# Fitting a nanobody to an Immunity protein 35 domain

How can a binder cover nonpolar side chains while satisfying the charges and backbone groups around them? That is the problem posed by this site on an Immunity protein 35 domain-containing protein from Streptomycetaceae, where a helix and a strand mix leucines with acidic residues and arginines. All structures and binding changes here are a computer model's predictions, not observations.

Target sequence: MLTEEDARRLVLAEIDAVRDRVEYDLEIQQVEALPFGWIFYWGAVRDGRRGQRPPLGGNGPFLVDRENERLIGLPTCAPVARQIADYERRLRREAHARNLAAKQAAQQCGTAPPPSATEST

Starting nanobody: EVQLVESGGGVVQPGGSLRLSCAASGFTISDYNMYWYRQAAGIERELIASINTGGNTNYVDSVKGRFTISRDNSENTMYLQMNSLRAEDTGLYYCAAFEAGGVESRLYWGQGTLVTVSS

Predicted structure:
Amino acid sequence: MLTEEDARRLVLAEIDAVRDRVEYDLEIQQVEALPFGWIFYWGAVRDGRRGQRPPLGGNGPFLVDRENERLIGLPTCAPVARQIADYERRLRREAHARNLAAKQAAQQCGTAPPPSATEST
Amino acid sequence: EVQLVESGGGVVQPGGSLRLSCAASGFTISDYNMYWYRQAAGIERELIASINTGGNTNYVDSVKGRFTISRDNSENTMYLQMNSLRAEDTGLYYCAAFEAGGVESRLYWGQGTLVTVSS
């Protein structure tokens, strides 16, 4: 399970790859807390003295999931709020799938399931 | 299966050196950002060093100049060279890996190796 500082460091490592390709200083500019984690907004350091081409055109925010320990680069072609909502729906689907699998395993607890046989088709 | 296995931990005196290794299997580290974390007793785990796919490194201030992270893609192994060790460097050291540049990545963790710095 990630802390906010863990998540920040993961995001900084990701933006370091962009730093290799541009002559700009880059920074995390805003962190927004979510029930499941954080959104990290980032970009060039505000002072444009060194700015040739800012990375803003391809610098979508990073969504970090605390418990699943995922980092997702959000594309800039869709609103962030829609992408968060889509991710929350994904989380609900995954939770339902885990609950269904746990019910099925508990129902089969009295009869040993043969999981190898189902794999070998 | 993805695995990270740390090794090289042990007991050293202050001022001593250790080299930690993180051997990866089930994936190729060349596509991953790699990390060293440490956890002292009663404290949250902290990132101390990172190396990206391009070889750029970052360190927290408390280890700069003393620790060196490196990677050997041909051996699929990351290293942490720790010099001038201090008592406050005592803790569990974890490697972690995070696939770079994808739409989605998840963090993989090793089990940790213990470093004890005591006189």

Residues are numbered sequentially along each chain, without an antibody scheme. The target's helix presents R9, L10, A13, E14, D16 and A17, and its strand runs from E69 to G73. Each candidate is compared with the parent sequence, meaning the best design so far.

## CDR3 and the target's strand

What happens with E104W/L107K, given that binder E104 forms salt bridges with target R70 and R90 and rests on I72, while binder L107 lies against target L10 and E69?

Computed binding goes down, and the candidate has no reliable bound structure. Losing the salt bridges or putting a charge beside a leucine could each be costly, but the two effects cannot be separated.

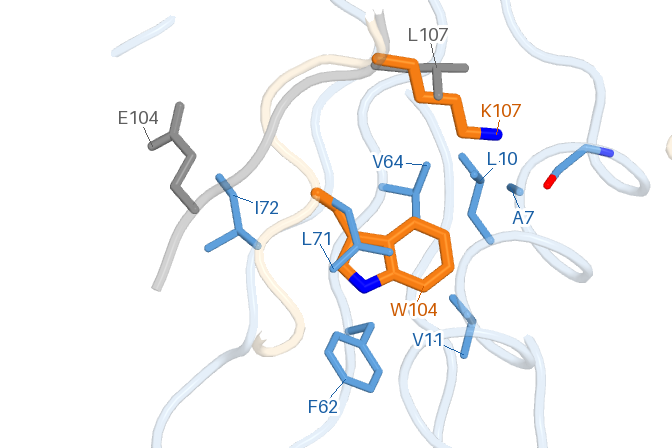
E104W/L107K is overlaid on the parent's pose, with old side chains gray, new ones orange and target residues, including L10, L71 and I72, blue. The close-ups each come from a single predicted structure, whose polar contacts are dashed; the text goes by what most predictions agree on, which may be fewer bonds.

Binder L107 also makes a backbone hydrogen bond with target E69 as it covers L10. How does L107H fare on its own?

The mutation is expected to hurt. Its contacts are uncertain, though a polar imidazole is plausibly a poorer partner than leucine for target L10.

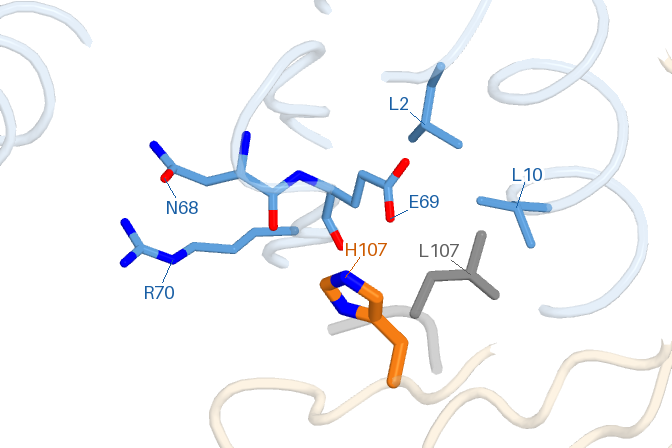
L107H is overlaid on the parent's pose near target L10, E69 and R70.

Binder A100 only grazes target E14, and binder S105 pairs its backbone with that of target L71. What does A100R/S105W do?

Predicted affinity is lower, and the model settles on no convincing arrangement. Both side chains grow considerably, so crowding is possible, but neither can be singled out.

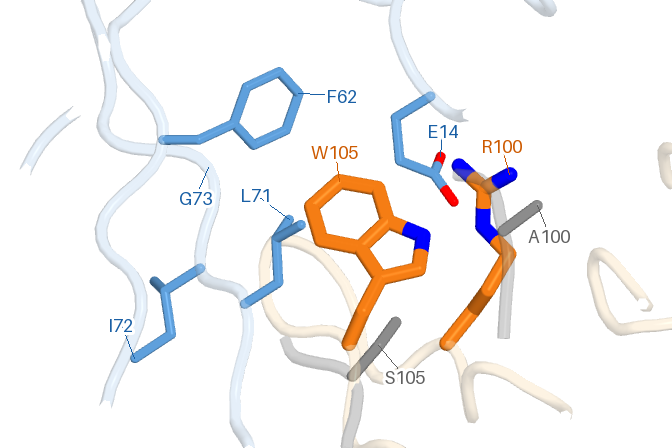
A100R/S105W is shown with target E14, F62 and L71 to G73.

Does the modest change S105N matter, when the serine's hydrogen bond to target L71 uses only backbone atoms?

It is predicted to destabilize the complex. No dependable contacts emerge, but one inference is that pairing the backbones leaves little room for a side chain larger than serine.

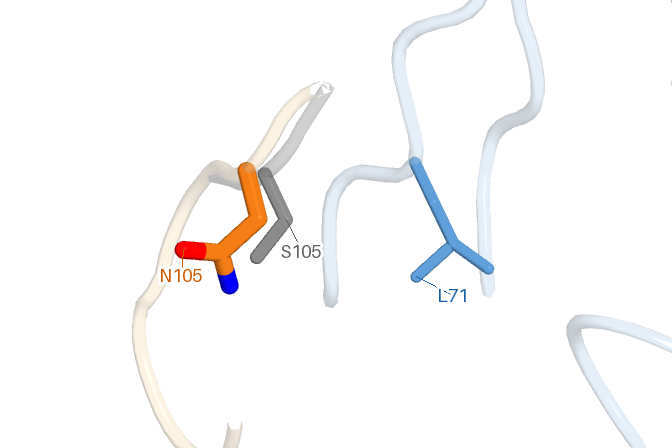
S105N is shown beside target L71.

What about S105D, which places an acid at the same position opposite target L71?

The predicted effect is negative, again without a trustworthy structure. Aspartate is about as large as asparagine and may pay an added price for shedding water from its charge.

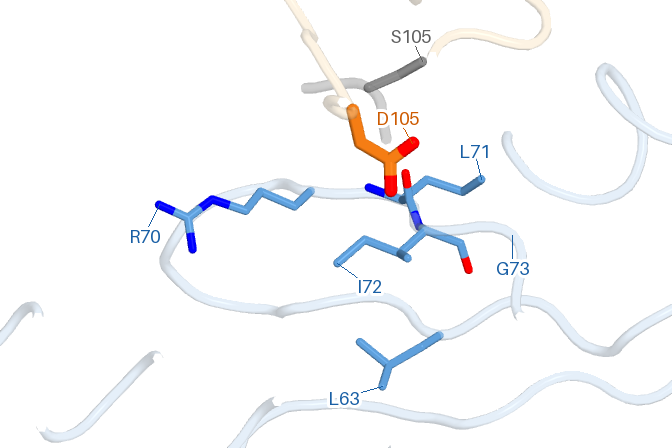
S105D is overlaid on the parent's pose near target L63 and R70 to G73.

Binder R106 leans against target R70. How does R106P affect binding?

Computed binding goes down, and the nanobody's placement becomes unclear. Proline restricts the backbone and lacks an amide hydrogen, so it may distort the stretch where binder residues 105 and 107 pair with the target's strand.

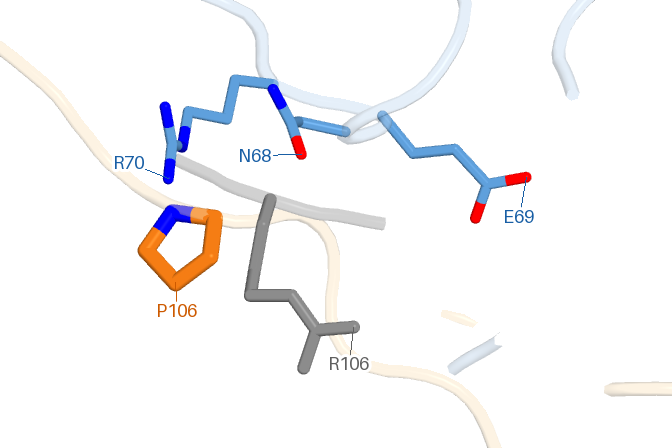
R106P is shown with target N68, E69 and R70.

## CDR3 between helix and strand

What follows from A100D, which swaps the methyl group brushing target E14 for an acidic side chain?

This mutation is expected to hurt, so the starting nanobody remains the parent sequence. Repulsion from target E14 is a reasonable explanation, although there is no reliable structure to support it.

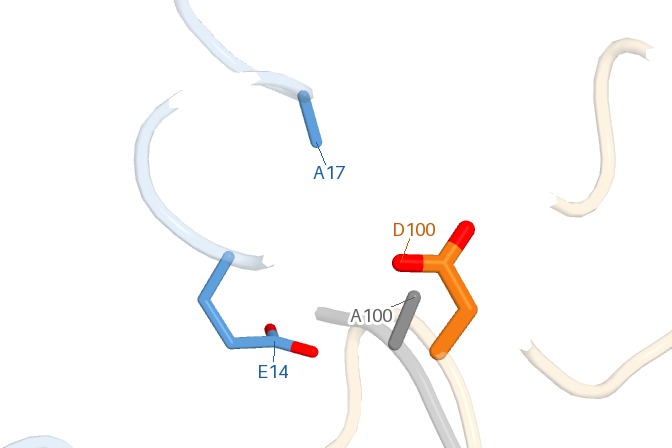
A100D is shown with target E14 and A17.

Binder F98 sits against target L10 and L71, bridging helix and strand. What is the effect of F98L?

Predicted affinity is higher, and F98L enters the parent sequence. Leucine touches the same target residues and keeps the contact nonpolar. Its smaller, branched side chain may fit between them more comfortably than a rigid ring.

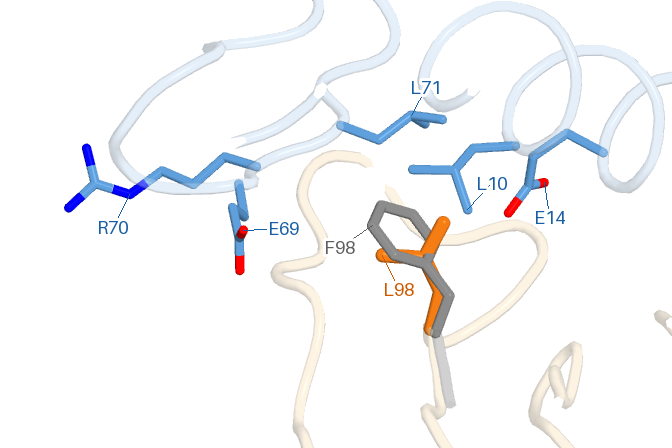
F98L is shown with target L10, E14 and E69 to L71.

Binder G102 has no lasting contact with the target. Does G102V make a difference?

Computed binding goes up, and the mutation is carried forward. Valine makes no steady contact either, so the contacts do not explain the gain. It might limit the loop's flexibility in a useful way.

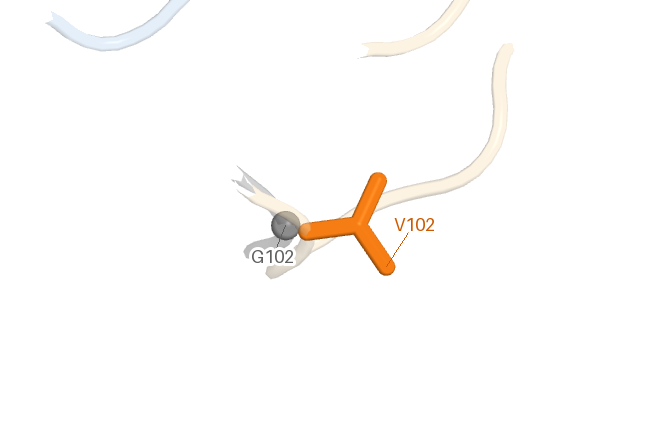
G102V is shown with no target residue close enough to draw.

What if S105G removes the side chain from the binder residue that pairs with target L71?

The predicted effect is negative, although the backbone hydrogen bond survives. Glycine may leave this segment too mobile. Together with the larger replacements, this suggests that serine balances compactness with backbone restraint.

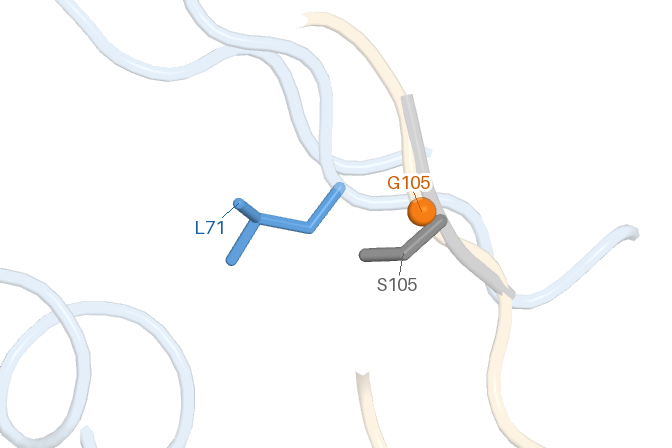
S105G is shown beside target L71.

## The CDR loops across the helix and neighboring strand

In CDR2, binder Y59 makes only glancing contact with target R9. How does Y59A compare?

Predicted affinity is about the same, and the parent sequence keeps its tyrosine. Alanine also just brushes R9, suggesting that the ring adds little to the interface. Elsewhere, binder N56 gains a hydrogen bond to target D20 and binder L107 gains contact with target E69, to no net effect.

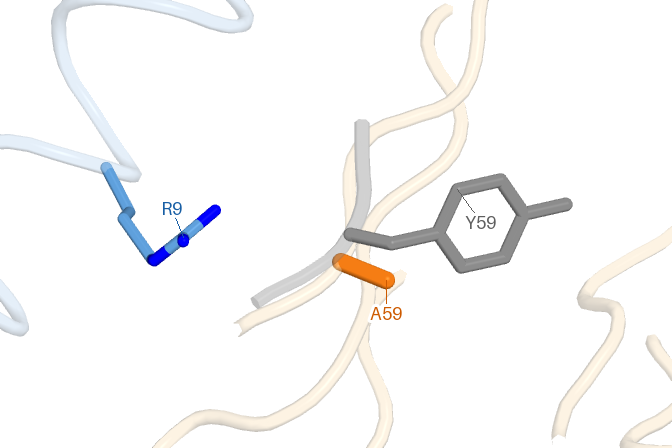
Y59A is shown beside target R9.

Binder T53 has no persistent target partner, while binder A100 scarcely reaches target E14. What comes of T53S/A100H?

The pair is predicted to stabilize the complex, and both mutations join the parent sequence. H100 hydrogen-bonds to target E14 and lies against E14 and A17, while S53 lightly touches A17. Binder N52 also settles onto target A13 and A17, bonding to the A13 backbone. Histidine's reach and ability to donate a hydrogen bond probably suit E14 better than alanine or aspartate, but neither mutation is tested alone.

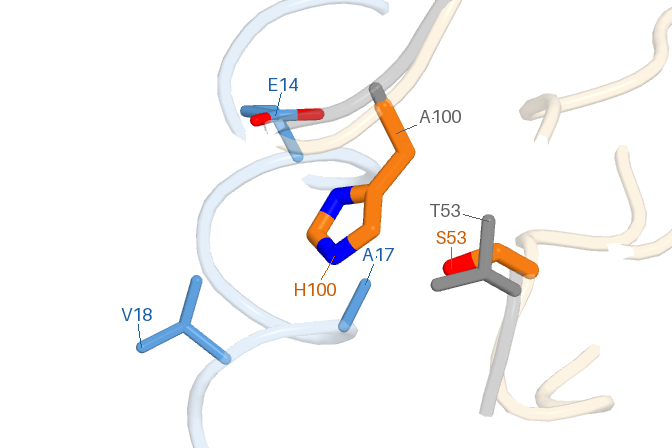
T53S/A100H is shown with target E14, A17 and V18.

In CDR1, binder N33 touches target A13 and hydrogen-bonds to E14, while binder S105 still pairs with target L71. How does N33K/S105F perform?

Computed binding goes down sharply, with no credible bound arrangement. Phenylalanine may be too bulky for position 105, and lysine may disturb the bonding around target E14 despite its complementary charge. Their shares of the loss are unknown.

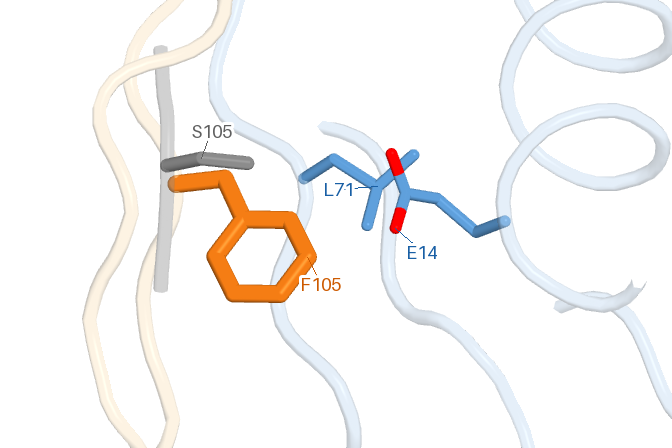
The S105F mutation of this pair is shown with target E14 and L71.

Binder N56 now rests on target D16 and hydrogen-bonds to it. What does a positive charge do here, in N56K?

It is expected to hurt. Lysine only skims target D16 and R19, forming no salt bridge. Binder N58 picks up a bond to D16, but binder N52 loses its bond to target A13 and binder L107 its packing against target E69. The shorter amide seems better placed than the long, charged chain.

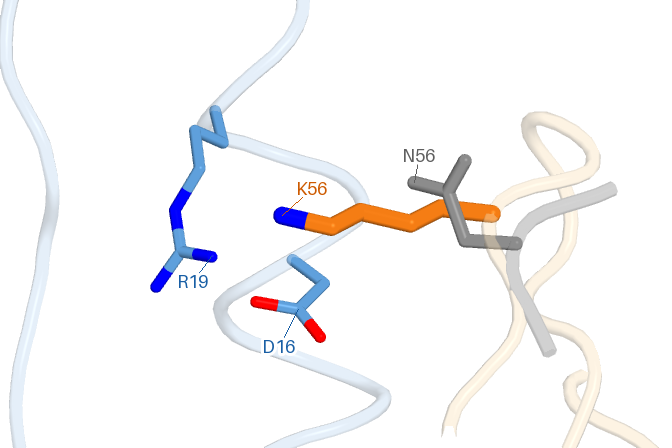
N56K is shown with target D16 and R19.

How does the parent sequence respond to S105H, which puts a polar ring on the residue paired with target L71?

Predicted affinity is far lower, and the nanobody cannot be placed with confidence. With no accompanying mutation, this strengthens the inference that position 105 has little space for bulk.

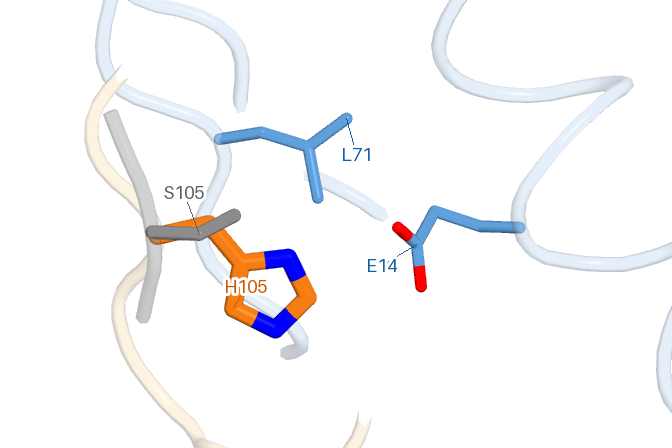
S105H is shown with target E14 and L71.

Binder G101 hydrogen-bonds through its backbone to target E14. What is the result of G101K?

The predicted effect is strongly negative. The backbone bond remains, but lysine lies close to target R21, and binder L107 no longer packs against target E69. Repulsion between the positive charges probably contributes, and the loop may also need a shape that glycine adopts easily.

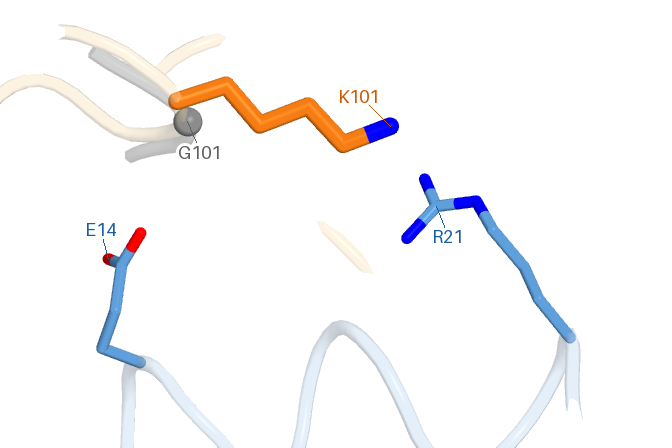
G101K is shown with target E14 and R21.

What happens when N56H/E104Y replaces both the amide bonded to target D16 and the acid paired with target R70 and R90?

The combination is predicted to destabilize the complex greatly. H56 hydrogen-bonds to target D20 and the D16 backbone and touches R19. Y104 lies against target I72 and R90, but the salt bridges are gone. Binder S105 gains a bond to the target L71 backbone, while binder L107 loses packing against target E69. The new contacts may fail to repay the lost charge pairing, though neither mutation is isolated.

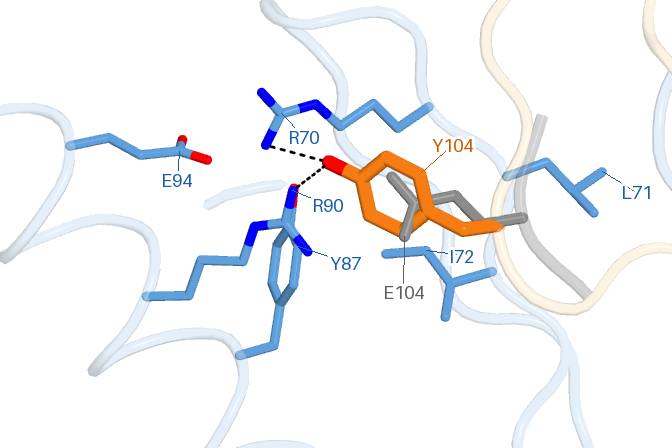
The E104Y mutation of this pair is shown with target residues including R70, I72 and R90.

And N56R/G101Y, which alters the binder residues that hydrogen-bond to target D16 and E14, respectively?

Computed binding goes down steeply. R56 forms a salt bridge with target D20, Y101 hydrogen-bonds to and rests on target R21, and binder N58 bonds to target D16. However, position 101 loses its bond to target E14, and binder N33 and N52 lose their hold on target A13. The larger side chains may reach outlying partners at the expense of a close fit on the helix.

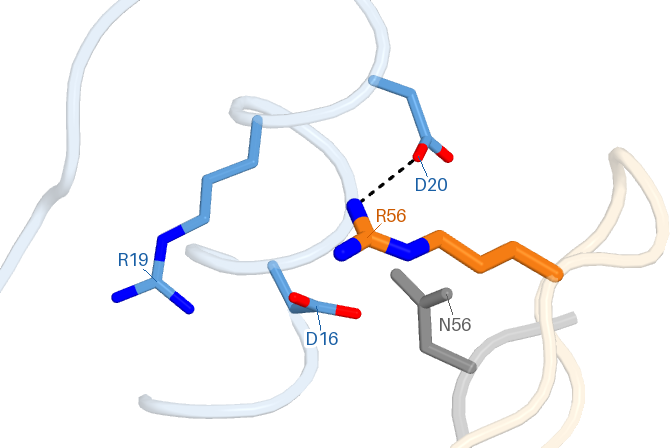
The N56R mutation of this pair is shown with target D16, R19 and D20.

## The interface as a whole

The best design is T53S/F98L/A100H/G102V. Its predicted affinity is far higher than that of the starting nanobody, and its interface is modelled with moderate confidence.

Final sequence: EVQLVESGGGVVQPGGSLRLSCAASGFTISDYNMYWYRQAAGIERELIASINSGGNTNYVDSVKGRFTISRDNSENTMYLQMNSLRAEDTGLYYCAALEHGVVESRLYWGQGTLVTVSS

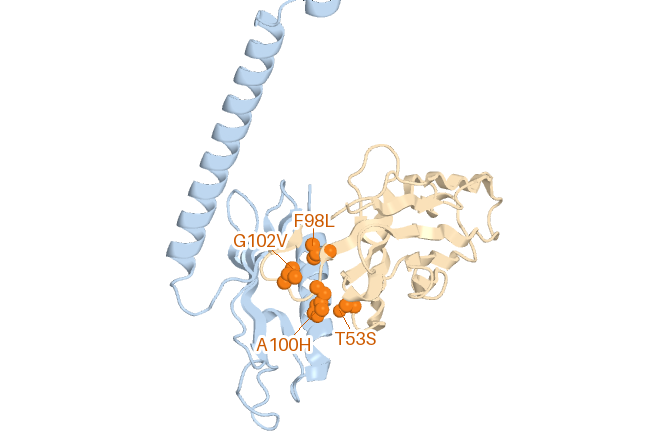
The whole complex shows the target in pale blue and the binder in pale orange, with the T53S/F98L/A100H/G102V side chains as orange spheres.

Along the strand, the predictions favor backbone pairing of binder V103, S105 and L107 with target G73, L71 and E69. They prefer serine at binder position 105, leucine at 98 and 107 against the target's leucines, and probably an acid at 104 facing target R70 and R90. Binder Y35, L47 and W109 add contacts with target L10, R9 and E69, respectively.

Along the helix, they favor well-placed hydrogen bonding groups: binder N33, H100 and the G101 backbone for target E14, binder N52 for target A13, and binder N56 for target D16. In the binder, H100 is supported only together with S53, and V102 is favored without a steady contact.

The predictions argue against enlarging or removing the binder's side chain at 105, and against proline at 106, histidine at 107, aspartate at 100 and lysine at 56 or 101, even where a target acid lies nearby.